User: The target is a histidine kinase from Pseudomonadaceae.

Target sequence: MASALRLNTLLNRQFQPDDRLLDTLRNELKLLDGLCRTLGVSELSSFVDTTALELQAAVAMLDDEAKKAVPEPDPQTGQIWGIEDVSWQPVAAGMSTLEALQHHLRKSPHSGLNSNKVRDLLEELDYCISTLAPLETEGAQFHLAVDESGQR

Starting minibinder sequence: SEEEKDRERLLEILRFLIARVIAAGGSDEGNLERLIEIVKKFADGEDSIEELREDLEELFADAEGDKVIQKYVKIMLFIANHYLKLRAARQ

All structures and changes in binding here are computed predictions, not laboratory measurements.

What happens in the first trial, with the binder mutations alanine 19 to serine and lysine 67 to proline?

Reply: The pair is computed to be neutral, so the starting sequence remains the working design. Neither position has a consistent contact with the target before or after, which probably explains the indifference.

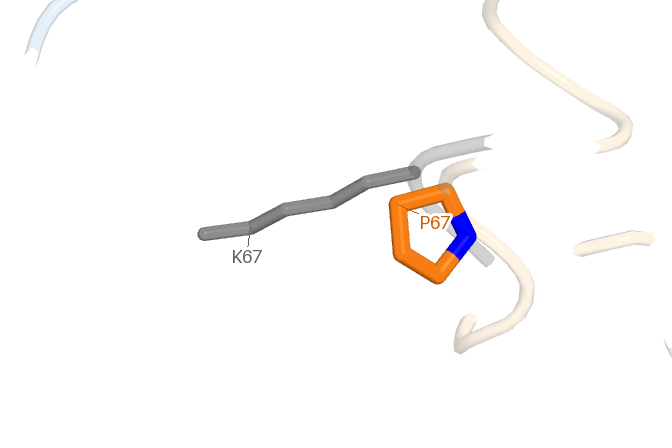
Lysine 67 to proline, with the old side chain gray and the new one orange; target residues, blue in close-ups, are too distant to appear. Throughout, dashed lines are the polar contacts of just the one model drawn; some don't hold up in repeat predictions, and the text doesn't count them.

User: What about arginine 20 to histidine with isoleucine 79 to arginine?

Reply: The calculation strongly disfavors this pair, and it is dropped. In the working design, Arg20 forms a salt bridge with target Glu54, and Ile79 rests against target Ala58. The variant has no reliably predicted placement. Losing the charge pair or burying a long, charged side chain could each be responsible.

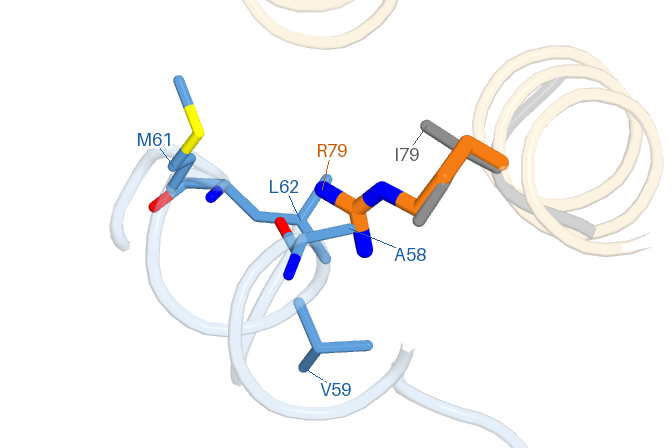
Isoleucine 79 to arginine, overlaid on the working design's pose, with target Ala58, Val59, Met61 and Leu62.

User: How does lysine 74 to asparagine fare?

Reply: It is neither favored nor disfavored, so Lys74 stays. The lysine lies against target Asp85 and forms a salt bridge with it, whereas asparagine only grazes target Glu84 and Asp85. Elsewhere, binder Tyr83 gains a hydrogen bond to target Asp63, and binder His82 loses contact with target Val70.

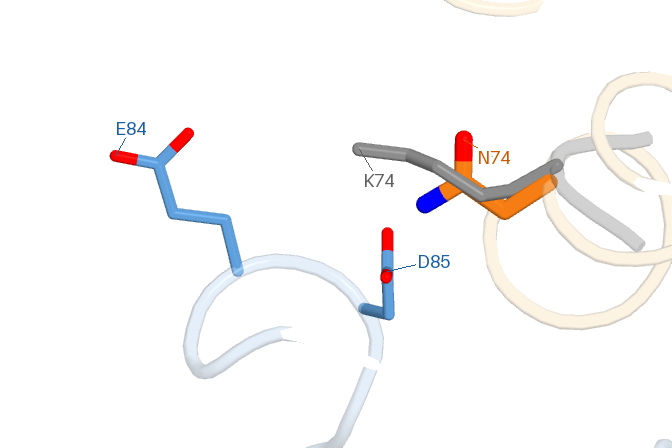
Lysine 74 to asparagine, with target Glu84 and Asp85.

User: And leucine 86 to tyrosine?

Reply: The computed effect is neutral, and Leu86 is kept. Both side chains touch target Glu65 and Ala66, and the larger ring also reaches Ala69. Binder Arg90, however, loses its salt bridge to target Glu65.

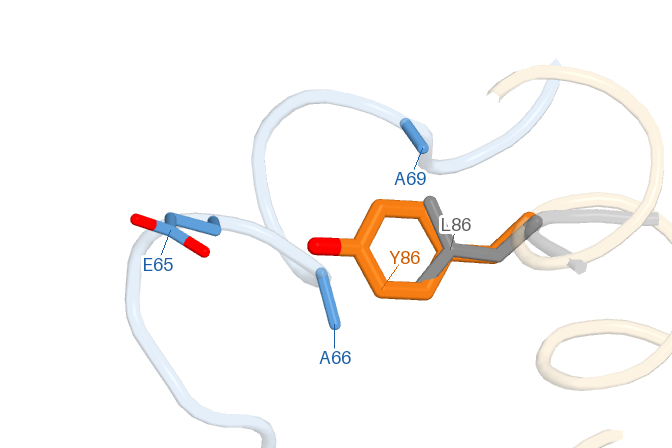
Leucine 86 to tyrosine, with target Glu65, Ala66 and Ala69.

User: What does lysine 74 to valine do?

Reply: It too is neutral in the calculation and is not adopted. Valine still touches target Asp85 but cannot pair with its charge. Together with the asparagine trial, this suggests that the salt bridge is dispensable.

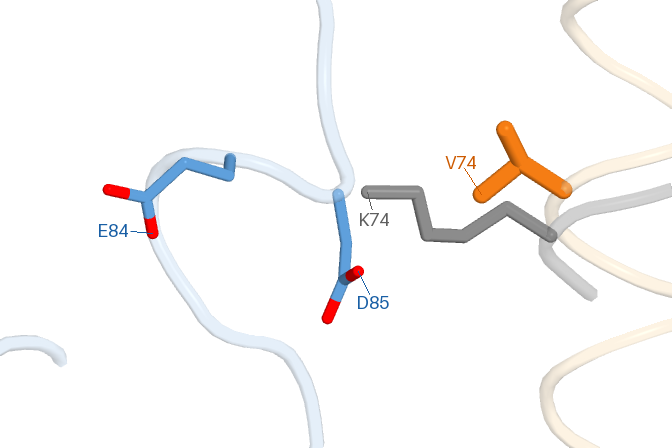
Lysine 74 to valine, with target Glu84 and Asp85.

User: What about arginine 20 to tyrosine?

Reply: This mutation is computed to be unfavorable, so Arg20 stays. Tyrosine gives up the salt bridge to target Glu54 and finds no lasting contact. Binder Lys71 pairs with Glu54 instead, while binder Arg9 loses its packing against target Asp63. The substitute bridge apparently does not make up for arginine's.

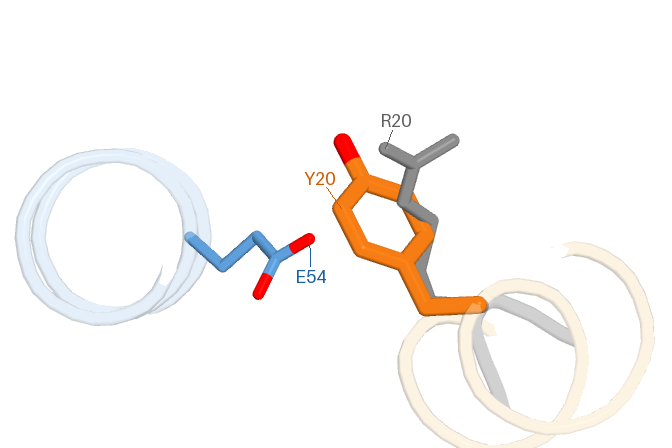
Arginine 20 to tyrosine, with target Glu54.

User: And lysine 71 to tyrosine?

Reply: The calculation disfavors it, and Lys71 remains. Lysine hydrogen bonds to target Thr50 and leans on Thr51. Tyrosine hydrogen bonds to both threonines, including their backbones, and presses against target Thr51 and Glu54. These richer contacts do not explain the result, though binder Ile13 losing touch with target Ala58 may signal a poorer fit elsewhere.

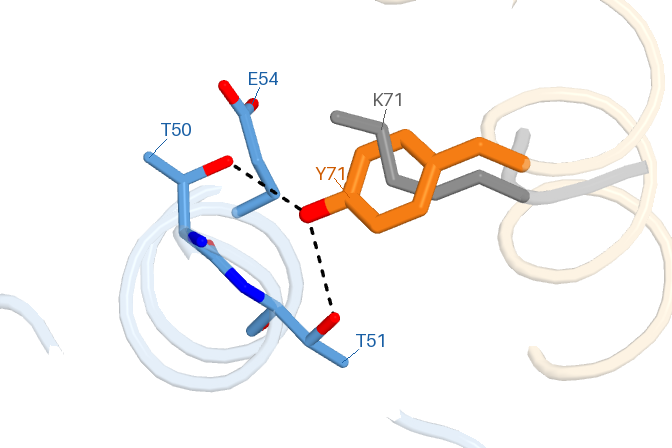
Lysine 71 to tyrosine, with target Thr50, Thr51 and Glu54.

User: What comes of isoleucine 75 to leucine with tyrosine 83 to phenylalanine?

Reply: Together they are computed to be highly unfavorable, and neither is kept. Binder Ile75 normally nestles among target Thr51, Glu54 and Leu55, and binder Tyr83 against target Leu62 and Ala66. The variant cannot be placed with confidence. Both mutations are chemically mild, so exact shape may matter, perhaps isoleucine's branching, but the trial does not separate them.

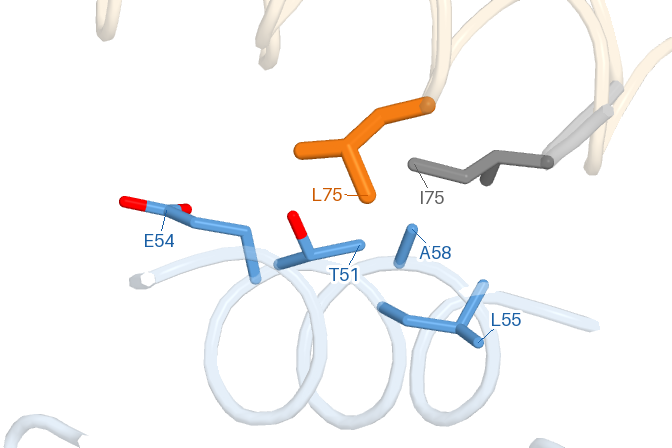
Isoleucine 75 to leucine, with target Thr51, Glu54, Leu55 and Ala58.

User: How about tyrosine 83 to glutamate?

Reply: It is disfavored by the calculation and set aside. The ring's packing against target Leu62 and Ala66 shrinks to a faint touch on Leu62. Among other shifts, binder Arg9 trades its hydrogen bond to the backbone of target Met61 for a salt bridge with Asp63. A negative charge may be unwelcome near target Leu62 and the acidic Asp63.

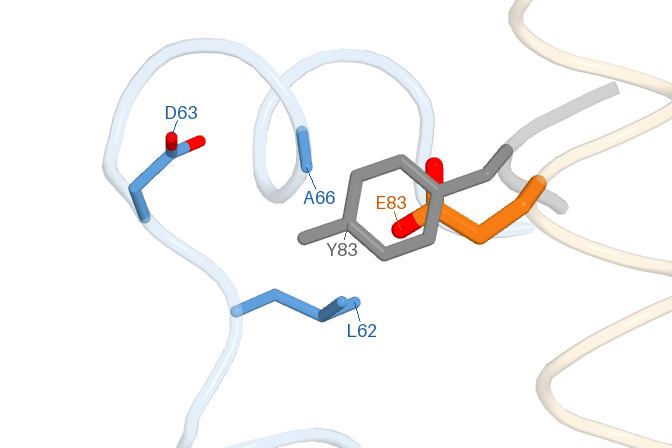
Tyrosine 83 to glutamate, with target Leu62, Asp63 and Ala66.

User: And isoleucine 75 to valine with phenylalanine 78 to aspartate?

Reply: This pair is heavily disfavored by the calculation, leaving the working design unchanged. No dependable arrangement of the complex emerges. Binder Phe78 ordinarily sits against target Leu55, Pro71 and Ile80, a nonpolar patch that would poorly suit aspartate, while valine shortens the side chain facing target Thr51, Glu54 and Leu55. Either mutation could contribute.

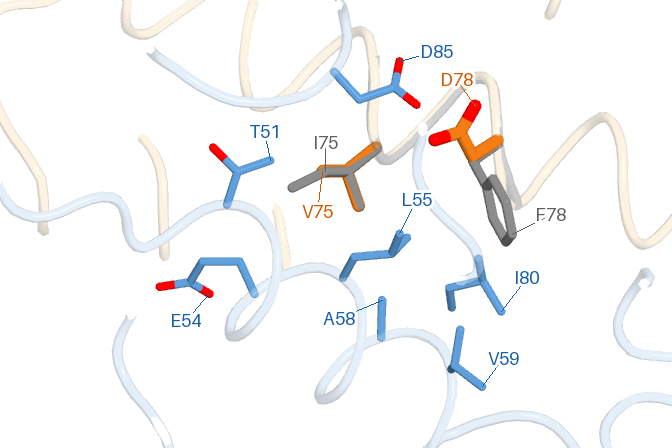
Isoleucine 75 to valine and phenylalanine 78 to aspartate, overlaid on the working design's pose, with target residues including Thr51, Glu54, Leu55 and Ile80.

User: What does histidine 82 to isoleucine do?

Reply: It is computed to be favorable and enters the working design. Histidine touches target Leu62, Ala66, Ala69 and Val70 and hydrogen bonds to the Ala66 backbone. Isoleucine loses that bond but keeps the packing and adds target Pro71, while binder Ile79 now reaches target Leu62. A closer fit to this largely nonpolar stretch plausibly outweighs the lost bond.

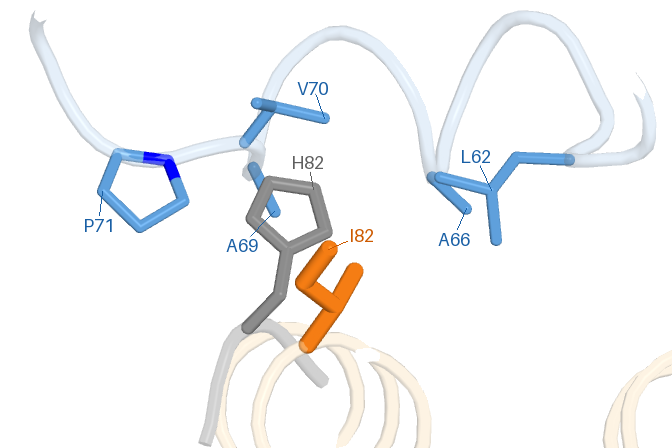
Histidine 82 to isoleucine, with target Leu62, Ala66, Ala69, Val70 and Pro71.

User: What about tyrosine 83 to serine?

Reply: Against the new working design it is computed to be neutral, and Tyr83 stays. Serine loses the contacts with target Leu62 and Ala66, so the ring seems optional here. Glutamate's earlier penalty may therefore reflect its charge, although that trial has histidine at binder position 82.

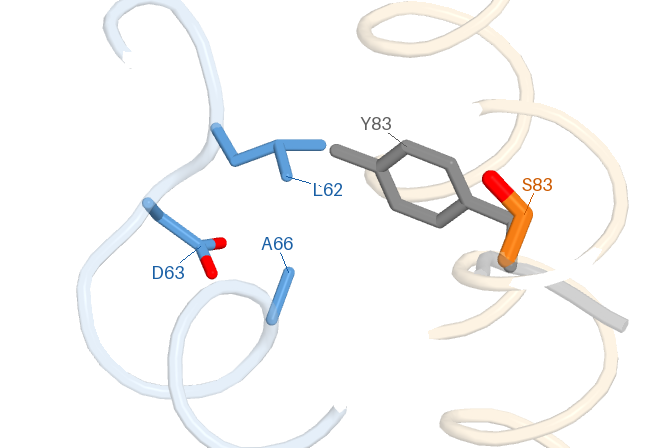
Tyrosine 83 to serine, with target Leu62, Asp63 and Ala66.

User: And isoleucine 13 to valine?

Reply: The calculation has no clear preference, so Ile13 is retained. Valine keeps target Ala58 and Met61 but no longer reaches Leu62, and that seems enough. Binder Glu12 also loses contact with target Met61, while binder Lys74 gains a hydrogen bond to the backbone of target Glu84.

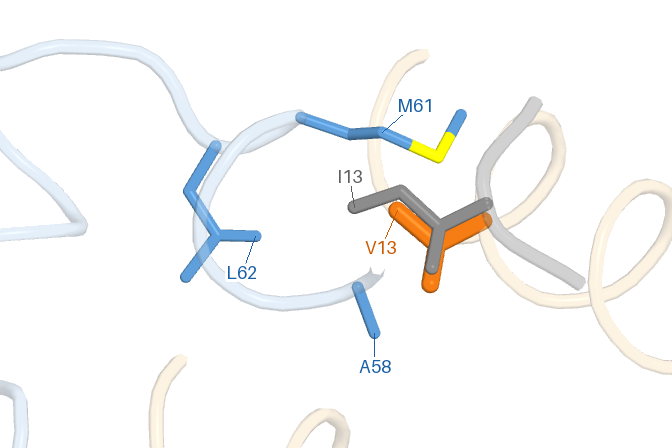
Isoleucine 13 to valine, with target Ala58, Met61 and Leu62.

User: How does arginine 90 to asparagine fare?

Reply: It comes out neutral and is not carried forward. The salt bridge to target Glu65 disappears with nothing in its place. Charge pairs exposed to water often contribute little, which may be the case here.

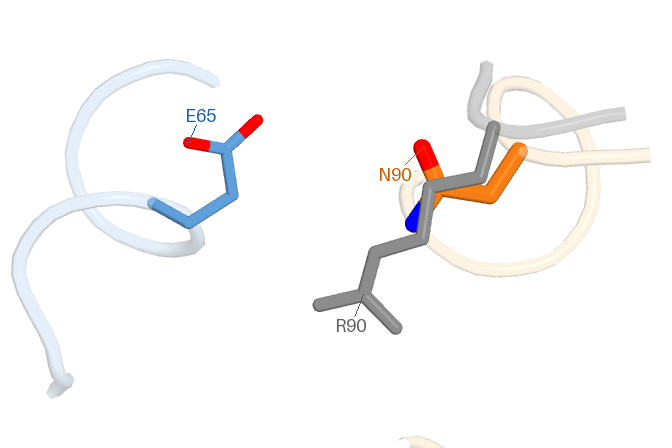
Arginine 90 to asparagine, with target Glu65.

User: What about glutamate 2 to tyrosine?

Reply: Neither residue is favored by the calculation, so Glu2 stays. Glutamate sits near the like charge of target Glu65, which tyrosine merely brushes. Any repulsion there is probably weak.

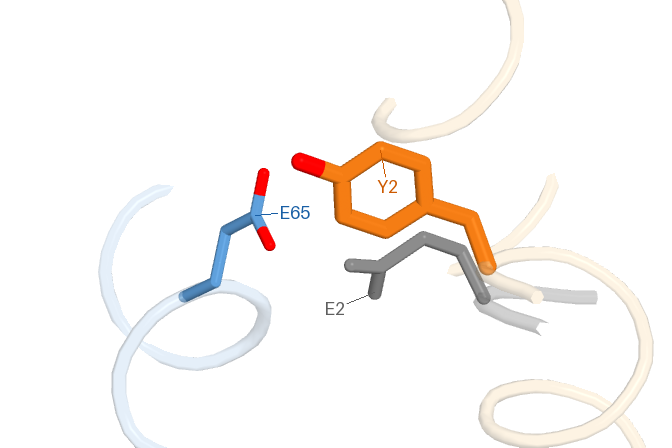
Glutamate 2 to tyrosine, with target Glu65.

User: And isoleucine 13 to tryptophan with isoleucine 82 to tryptophan?

Reply: The combination is computed to be very unfavorable and is discarded. Binder Ile13 fits against target Ala58, Met61 and Leu62, and binder Ile82 against the target stretch from Leu62 to Pro71. With both tryptophans, the binder's placement becomes uncertain. Crowding at one or both sites is a likely cause.

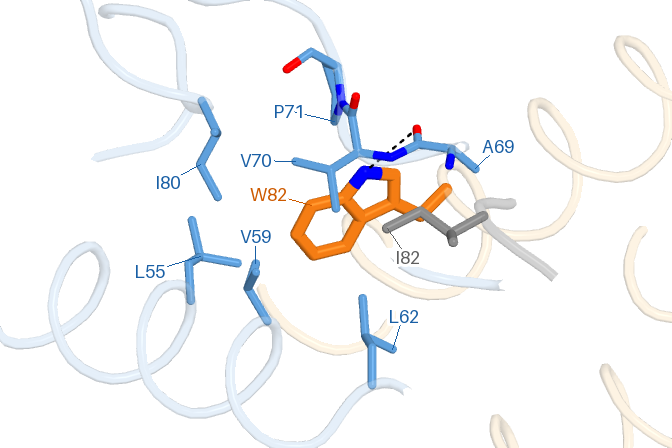
Isoleucine 82 to tryptophan, with target residues including Leu62, Ala69, Val70 and Pro71.

User: What about isoleucine 82 to aspartate with lysine 85 to alanine?

Reply: The calculation favors this pair, and both join the working design. Aspartate keeps only target Ala69 among isoleucine's packing partners but hydrogen bonds to the backbone of target Val70. Binder Lys85 rests on Ala69, which alanine hardly reaches. Elsewhere, binder Phe78 gains contact with target Val70, and binder Lys74 hydrogen bonds to the backbone of target Glu84. The new contacts may repay the lost packing, but neither mutation can be credited alone.

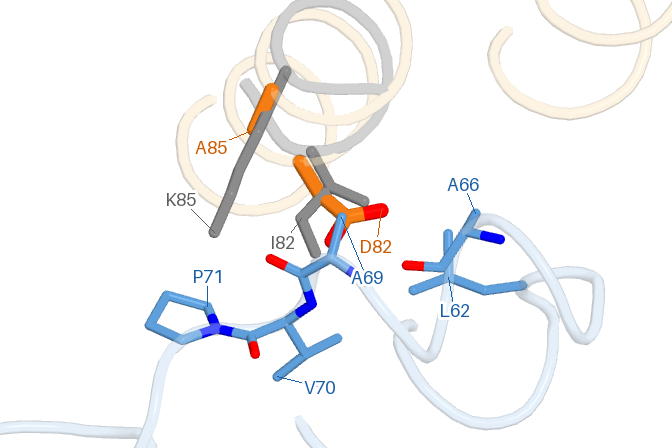
Isoleucine 82 to aspartate and lysine 85 to alanine, with target Leu62, Ala66, Ala69, Val70 and Pro71.

User: Which design is best overall?

Reply: It is the current working design: SEEEKDRERLLEILRFLIARVIAAGGSDEGNLERLIEIVKKFADGEDSIEELREDLEELFADAEGDKVIQKYVKIMLFIANDYLALRAARQ

It differs from the start by histidine 82 to aspartate, reached by way of isoleucine, and lysine 85 to alanine. The calculation strongly favors it over the starting design and predicts its interface with confidence.

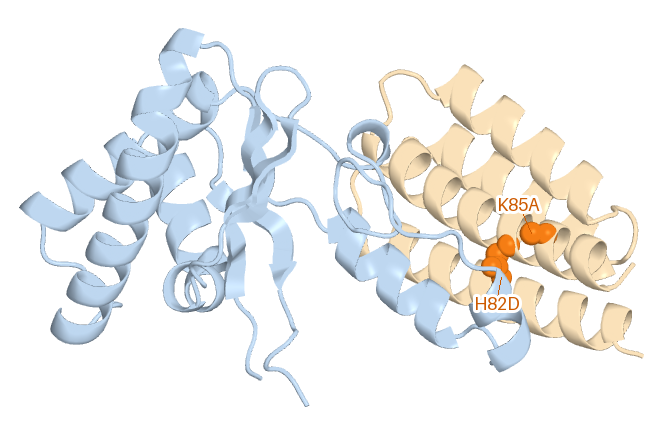
The final complex, with the target pale blue, the binder pale orange and the mutated side chains, Asp82 and Ala85, as orange spheres.

User: What does this target want from a binder?

Reply: The predictions favor a nonpolar core formed by the binder's first and fourth helices. Binder Ile13, Phe16, Ile75, Phe78 and Ile79 cover the target surface around Leu55, Ala58, Met61 and Leu62. Beside that core, arginine at binder position 20, paired with target Glu54, and lysine at 71, bonded to target Thr50, are each preferred to tyrosine. At binder position 82, isoleucine is favored over histidine, and an aspartate that bonds to the target backbone is favored further when accompanied by Ala85.

Binder positions 2, 74, 86 and 90 tolerate the replacements tried, as 13 does valine and 83 does serine. The predictions argue against glutamate at 83. They also suggest avoiding charge at 78 or 79, tryptophan at 13 or 82, and a reshaped side chain at 75, though these cautions rest only on paired mutations.